A minibinder against a nuclear transport factor 2 family protein

The binder covered a mostly helical surface of its target, a nuclear transport factor 2 family protein. Alanines, a leucine and a valine formed a nonpolar patch there, accompanied by charged and polar side chains and a nearby loop.

Target sequence: MASFKDNLAEDVTLEGTVMNGVLTGRDAVLAQLAVVSQFYSERVDRFRFEHDDYLVEEYQAVVAGRPITATATMHRDASGRFDHVVVSHRPLSAALTFSRLIAESTLGSDTTNRFYRPEGQTYQDLLAYADEQPHGGIRL

Starting binder sequence: GKSFSDEFFDAFDEWYDLAESGDFDTKDEMEELLQKMEDLAEKADNKEIENVAYLSKAKLEKR

Structure prediction before any mutation:
């Protein structure tokens, strides 16, 4: 954990299934990962490998009694620090539950459409938010 | 110098390791770390790390 925070680029990005949009900045990304880590129980690592400048990890855990699987893909810049982090969760029902729990644990209203909020949120609200967000660093 | 945010994440890492241990003998140390985290979050004036401390406090109180 201490080494991970030392290995993030200052302008690192984070994106993934449980949030709409992209977070940028070392402190914002660390804070979000710290929140996420507090919801997991029964974590079991499945595999980890590195290919070229990408580190890929997969793990299973439990969130609010629901099994969840996460695949994290992390790109290293020329200095070896992570500059793009993508965390994909499955299945959809667990990802939606997780996103809702993160939304409920977040102070303030600036995350209204970053996370899933089943009451008061529309699909069009999510689309409008996504259209206003910067793109992540990993492109095909 | 370390920034207040760096000090916060150092304290959070220690708090998290104690929390994962499950040892009740660590509760006083975890409460001291949580107070430190709350103070550092205020000094950093950063709502995102304040939210981390809020969640940690809630989880400790359930324990």
């Amino acid at each position: 954990m201490a080494s991970f925070k030392d290995n993030l680029a200052e302008d690192v990005t984070l994106e993934g299934t449980v949030m709409n949009g992209v977070l940028t900045g070392r402190d914002a990304v660390l804070a979000q990962l710290a929140v996420v880590s507090q919801f997991y129980s029964e974590r079991v690592d499945r595999f980890r490998f590195e290919h070229d400048d990408y580190l890929v990890e997969e793990y299973q855990a439990v969130v609010a009694g629901r099994p969840i699987t996460a695949t994290a893909t992390m790109h290293r810049d020329a200095s070896g620090r992570f500059d793009h982090v993508v965390v994909s969760h499955r299945p959809l029902s667990a990802a939606l539950t997780f996103s809702r729990l993160i939304a409920e644990s977040t102070l303030g209203s600036d995350t209204t459409n970053r996370f899933y909020r089943p009451e008061g949120q529309t699909y069009q609200d999510l689309l409008a938010y996504a259209d206003e967000q910067p793109h992540g660093g990993i492109r095909l | 110098g370390k920034s207040f945010s760096d000090e916060f994440f150092d304290a959070f890492d220690e708090w998290y390791d104690l929390a994962e241990s499950g040892d009740f003998d660590t509760k006083d140390e975890m409460e001291e770390l949580l107070q430190k985290m709350e103070d550092l979050a205020e000094k950093a004036d950063n709502k995102e790390i304040e939210n981390v401390a809020y969640l940690s406090k809630a989880k400790l109180e359930k324990r």

The binder began with its first and third helices against this surface. All structures and outcomes here were computed, and none was confirmed by experiment. Each design was made from, and compared with, the best one so far, called the parent.

1. F12L shortened binder Phe12, which lay in the first helix against target Ala34 and Gln38. Introduced into this binder, it was a predicted setback for binding and was dropped. No reliable placement of the binder emerged, so it is only an inference that leucine covered this spot less well than the ring.

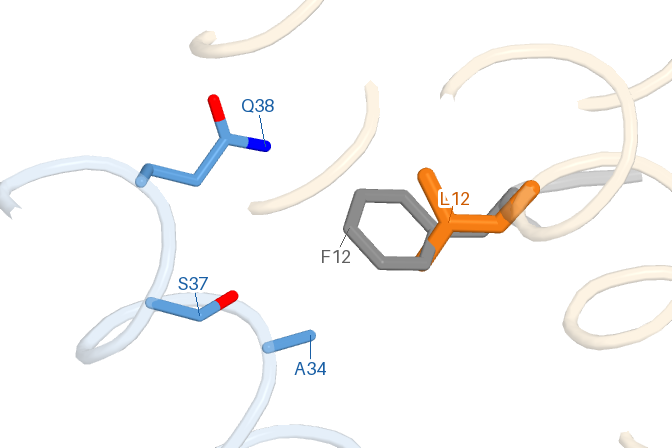
F12L is shown with the old side chain gray, the new one orange, and target Ala34, Ser37 and Gln38 blue. In every panel, a dashed line is a polar contact in that particular model; the text follows the consensus of the predictions, so the two can differ.

2. D6L replaced binder Asp6, which formed a salt bridge with target Arg26 but sat near the like-charged Asp27. The predicted change in binding was essentially none, and the parent stayed. Leucine only grazed target Lys5, Arg26 and Leu30, while binder Tyr16 gained a hydrogen bond to the target's Ser37 backbone. Lost attraction and relieved repulsion may have cancelled.

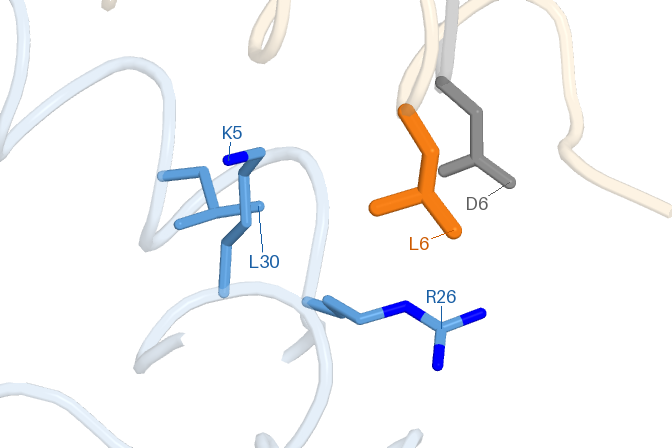
D6L is shown with target Lys5, Arg26 and Leu30.

3. F12D+L55Y changed binder Phe12, over target Ala34 and Gln38, and the third helix's Leu55, against target Val35, Gln38 and Phe39. In brief, the prediction was far worse, and both were discarded. The binding arrangement became uncertain. A charge facing alanine or crowding by tyrosine could have been responsible.

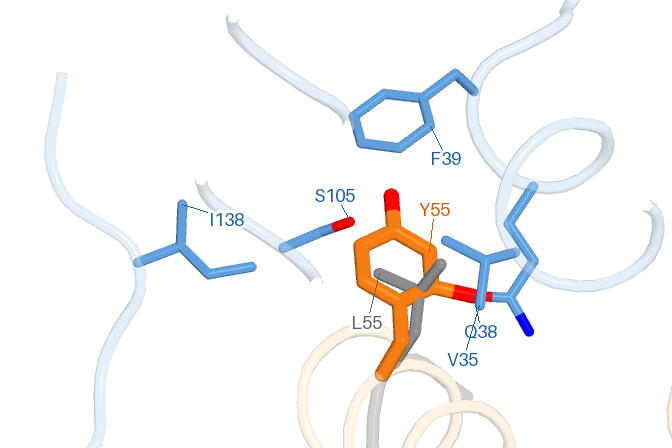
L55Y is shown with target Val35, Gln38, Phe39 and Ser105.

4. V52T+L55G altered binder Val52, which rested on target Ala31 and Ala34, and removed the Leu55 side chain from beside target Val35, Gln38 and Phe39. The pair greatly weakened predicted affinity and was not kept. No dependable complex formed, perhaps because threonine added polarity to a nonpolar patch while glycine sacrificed packing and helix stability.

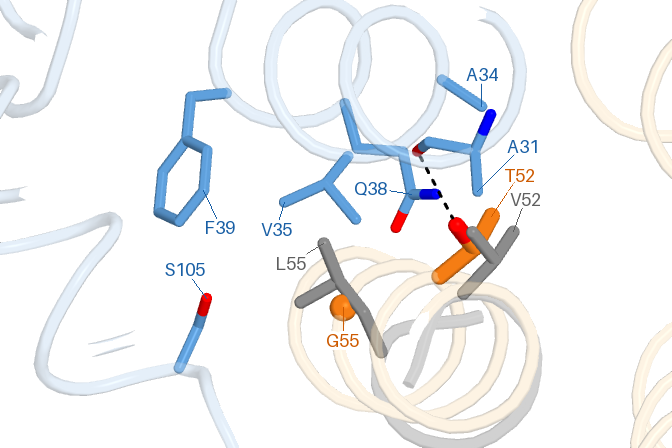
V52T+L55G is shown with target Ala31, Ala34, Val35, Gln38 and Phe39.

5. E48L+E50F+N51A+K59T changed the binder's third helix. Glu48 had brushed target Ala28 and Ala31, Glu50 had touched target Leu107, Asn51 had hydrogen-bonded to the target backbone at Ser105 and Leu107, and Lys59 had done so at Gln38. Introduced together, they were a large predicted setback, so the parent stood. The binder could not be placed with confidence. Lost hydrogen bonds may have mattered, but no single mutation could be blamed.

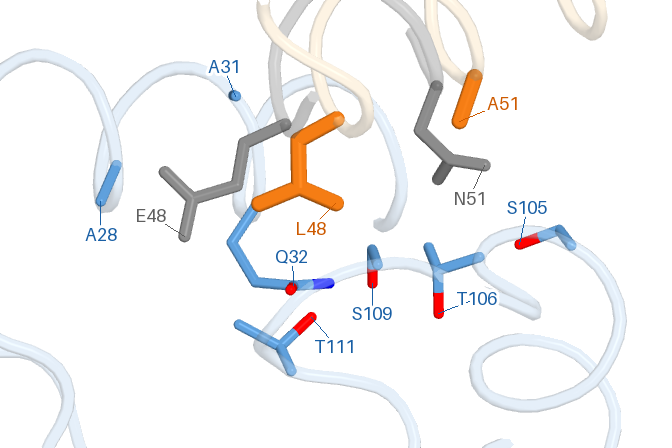
E48L+N51A is shown with target Ala28, Ala31, Ser105 and Thr106.

6. I49F enlarged binder Ile49, a third-helix residue that scarcely reached target Ala31. The predicted change in binding was an increase, making this the parent. Phe49 lay against target Asp27, and binder Asp6 was no longer close to that like charge. Added packing and reduced repulsion plausibly both helped.

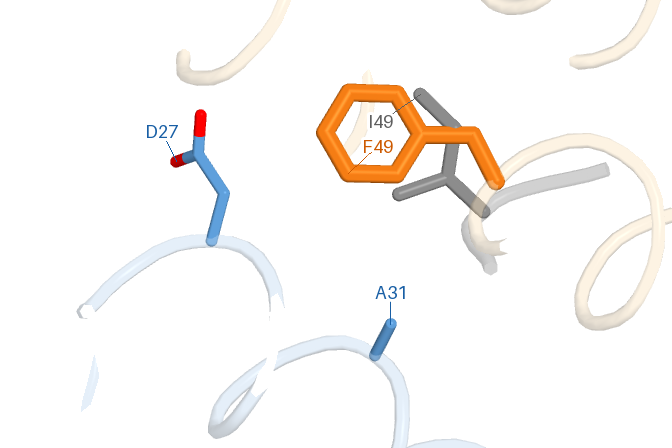
I49F is shown with target Asp27 and Ala31.

7. F12M put a flexible chain in place of the binder ring on target Ala34 and Gln38. Summed up, its predicted binding was far worse, and Phe12 stayed. Methionine kept Ala34 but lost Gln38. Binder Tyr16 shifted from target Ser37 to Gln38, and binder Leu55 lost target Gln38 and Phe39, suggesting that the ring also organized neighbouring contacts.

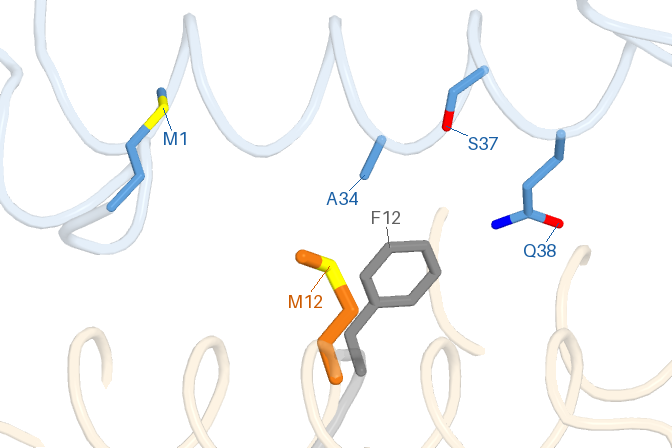
F12M is shown with target Ala34, Ser37 and Gln38.

8. Y54R+A58K replaced binder Tyr54, which leaned on Leu107 in the target's loop, and Ala58, which had no lasting target contact. The pair improved predicted affinity and was carried forward. Arg54 retained the Leu107 contact and hydrogen-bonded to the target's Ser105 backbone, while Lys58 found no steady partner. Arginine's long stem and polar tip may have suited this edge, though neither mutation was tested alone.

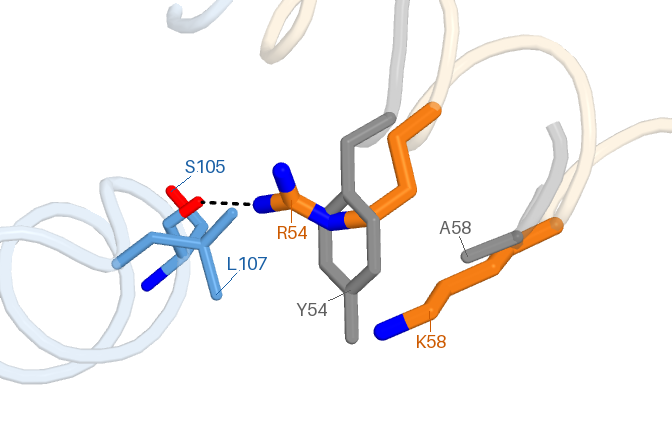
Y54R+A58K is shown with target Ser105 and Leu107.

9. S5R lengthened binder Ser5, a first-helix residue hydrogen-bonded to target Asp27. In this binder it was a major setback for predicted binding and was rejected. Arginine nevertheless packed against Asp27 and formed a salt bridge with it, so the contacts did not explain the loss.

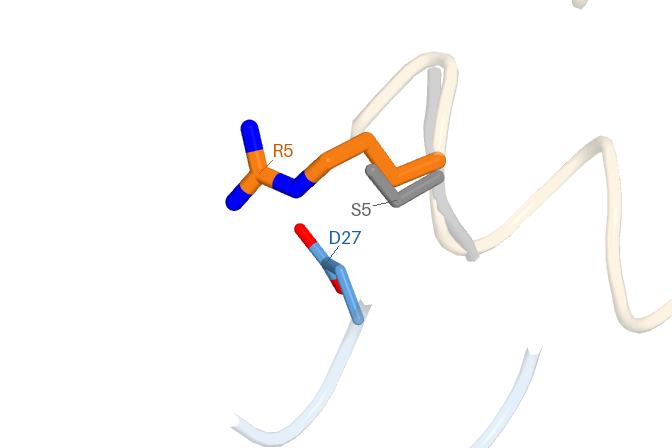
S5R is shown with target Asp27.

10. G1S+N51V changed the binder's terminal Gly1, which lacked a steady partner, and Asn51, which by now rested on target Thr106. Computed binding increased, and this design became the parent. Ser1 remained free, and Val51 lightly touched target Val35, Thr106, Ser109 and Thr111. Binder Glu48 gained a hydrogen bond to target Thr111, while binder Arg54 lost its bond to target Ser105. Valine may have suited the nearby methyl groups, but its effect was not isolated.

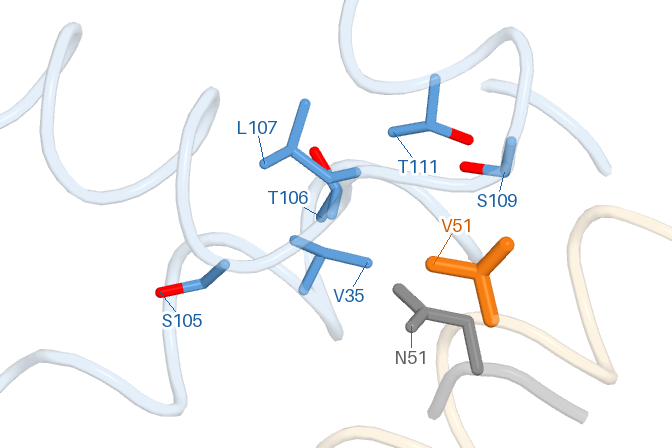
N51V is shown with target Val35, Thr106, Ser109 and Thr111.

11. Y16F+E48D trimmed binder Tyr16, which touched target Ser37 and hydrogen-bonded to its backbone, and Glu48, which engaged target Thr111 and Arg114. In a word, the prediction was neutral, and the parent remained. Phe16 kept the packing without the hydrogen bond, and Asp48 preserved the Thr111 hydrogen bond and Arg114 salt bridge. The tyrosine hydroxyl appeared dispensable.

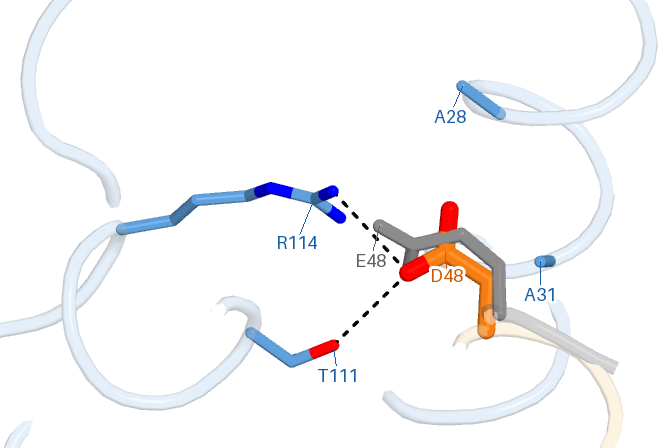
E48D is shown with target Ala28, Ala31, Thr111 and Arg114.

12. F9L+D10T+L55F+K58R involved both contacting helices. Binder Phe9 had covered target Lys5, Leu30 and Ala31, and Asp10 had paired with target Lys5. Binder Leu55 had met target Val35 and Ser105, and Lys58 had skimmed the latter. The set sharply weakened modelled affinity and was dropped. Leu9 lost target Ala31 and Thr10 lost the salt bridge, although Phe55 added target Gln38 and Phe39. Binder Ser56 also lost its backbone hydrogen bond to Gln38. The losses may have outweighed the extra packing.

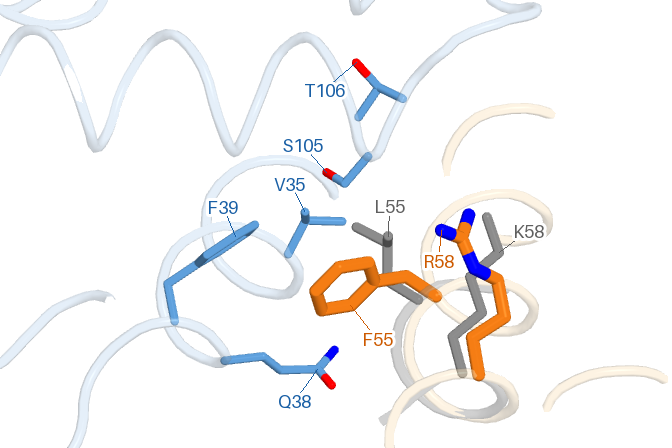
L55F+K58R is shown with target Val35, Gln38, Phe39 and Ser105.

13. F9L+F12I+W15Y+E20I reworked the binder's first helix: Phe9 on target Lys5, Leu30 and Ala31, Phe12 on target Ala34 and Gln38, Trp15 just reaching target Gln38, and Glu20 without a steady contact. Together they were a severe predicted setback and were not retained. The binder's position was left unresolved. Removing both phenylalanines was a plausible, unproven cause.

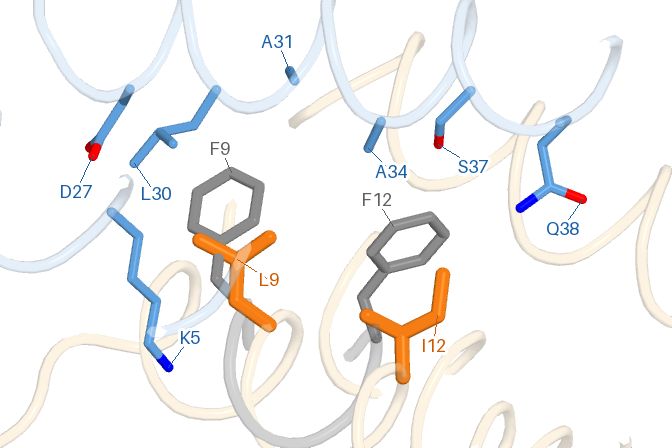
F9L+F12I is shown with target Lys5, Leu30, Ala31, Ala34 and Gln38.

14. W15Y+Y16F+E48D+L55V shrank binder Trp15 near target Gln38, Tyr16 on target Ser37, Glu48 at target Thr111 and Arg114, and Leu55 on target Val35 and Ser105. The expected change in binding was an increase, and all were carried forward. Tyr15 stayed marginal, Phe16 added target Gln38, Asp48 kept only the salt bridge, and Val55 kept target Val35. Binder Val52 also reached Val35, and binder Lys59 traded its hydrogen bond for packing against target Gln38 and Phe39. Since Y16F+E48D had been neutral, W15Y or L55V probably contributed, perhaps by letting the helices settle closer.

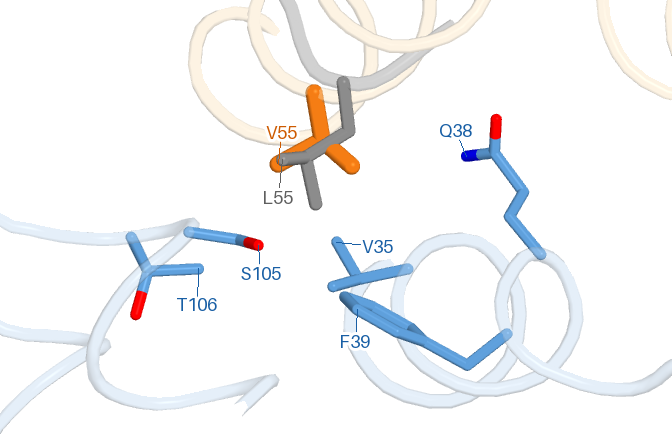
L55V is shown with target Val35, Gln38, Phe39 and Ser105.

15. D48G+F49I+R54N+V55I changed binder Asp48, paired with target Arg114, Phe49 on target Asp27, Arg54 skirting the target's loop, and Val55 on target Val35. In short, predicted binding was much worse, and the parent held. Ile55 added target Gln38 and Ser105, but the salt bridge and Asp27 packing vanished, Asn54 had no stable contact, and binder Asp6 again approached target Asp27. Undoing I49F probably explained part of the loss.

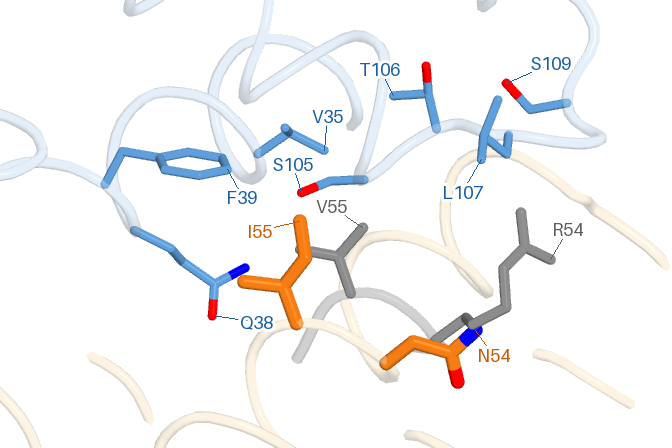
V55I+R54N is shown with target Val35, Gln38, Ser105 and Leu107.

16. S5L+F9Y replaced binder Ser5, hydrogen-bonded to target Asp27, and Phe9, seated on target Lys5, Leu30 and Ala31. The pair weakened predicted affinity and was set aside. Leu5 met target Lys5, while Tyr9 touched target Met1, Ala2 and Leu30 and hydrogen-bonded to the Ala31 backbone. Binder Asp6 switched from target Arg26 to Lys5, and binder Asp10 lost its salt bridge. Disturbing this polar network may have cost more than the new contacts returned.

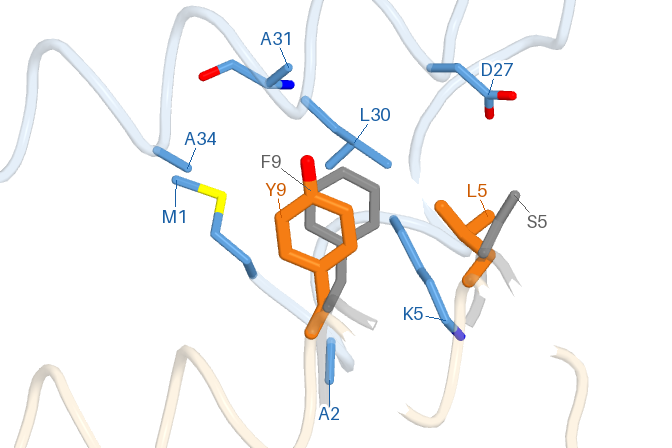
S5L+F9Y is shown with target Met1, Ala2, Lys5, Asp27, Leu30 and Ala31.

Design 14 was the best overall, with far better predicted binding than the start and a confidently modelled interface. It carried G1S+W15Y+Y16F+E48D+I49F+N51V+Y54R+L55V+A58K.

Final binder sequence: SKSFSDEFFDAFDEYFDLAESGDFDTKDEMEELLQKMEDLAEKADNKDFEVVARVSKKKLEKR

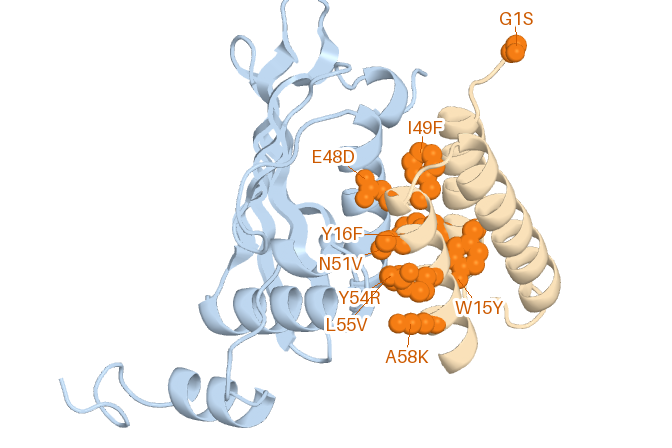
The final complex is shown with the target pale blue, the binder pale orange, and side chains that differ from the start as orange spheres.

In the binder's first helix, the predictions favored phenylalanines at position 9, over target Lys5, Leu30 and Ala31, and position 12, over target Ala34 and Gln38. The evidence was firmest at 12, where even nonpolar single replacements lost ground. Position 16 accepted tyrosine or phenylalanine against target Ser37. The best design also retained a small hydrogen-bonding Ser5 at target Asp27 and acids at 6 and 10 facing target Arg26 and Lys5, although Asp6 was replaceable.

In the third helix, they favored an acid at 48 for target Arg114, an aromatic ring at 49 beside target Asp27, and compact valines at 51, 52 and 55 across target Thr106, Thr111, Ala31, Ala34 and Val35. Binder Ser56 hydrogen-bonded to target Gln38, and Lys59 lay along target Gln38 and Phe39. Arg54 and Lys58 helped as a pair, though neither ended with a firm contact. The predictions argued most directly against replacing binder Phe12 or placing arginine at 5. They also disfavored replacing Phe9 or putting glycine or an aromatic ring at 55, but those lessons came only from combined mutations.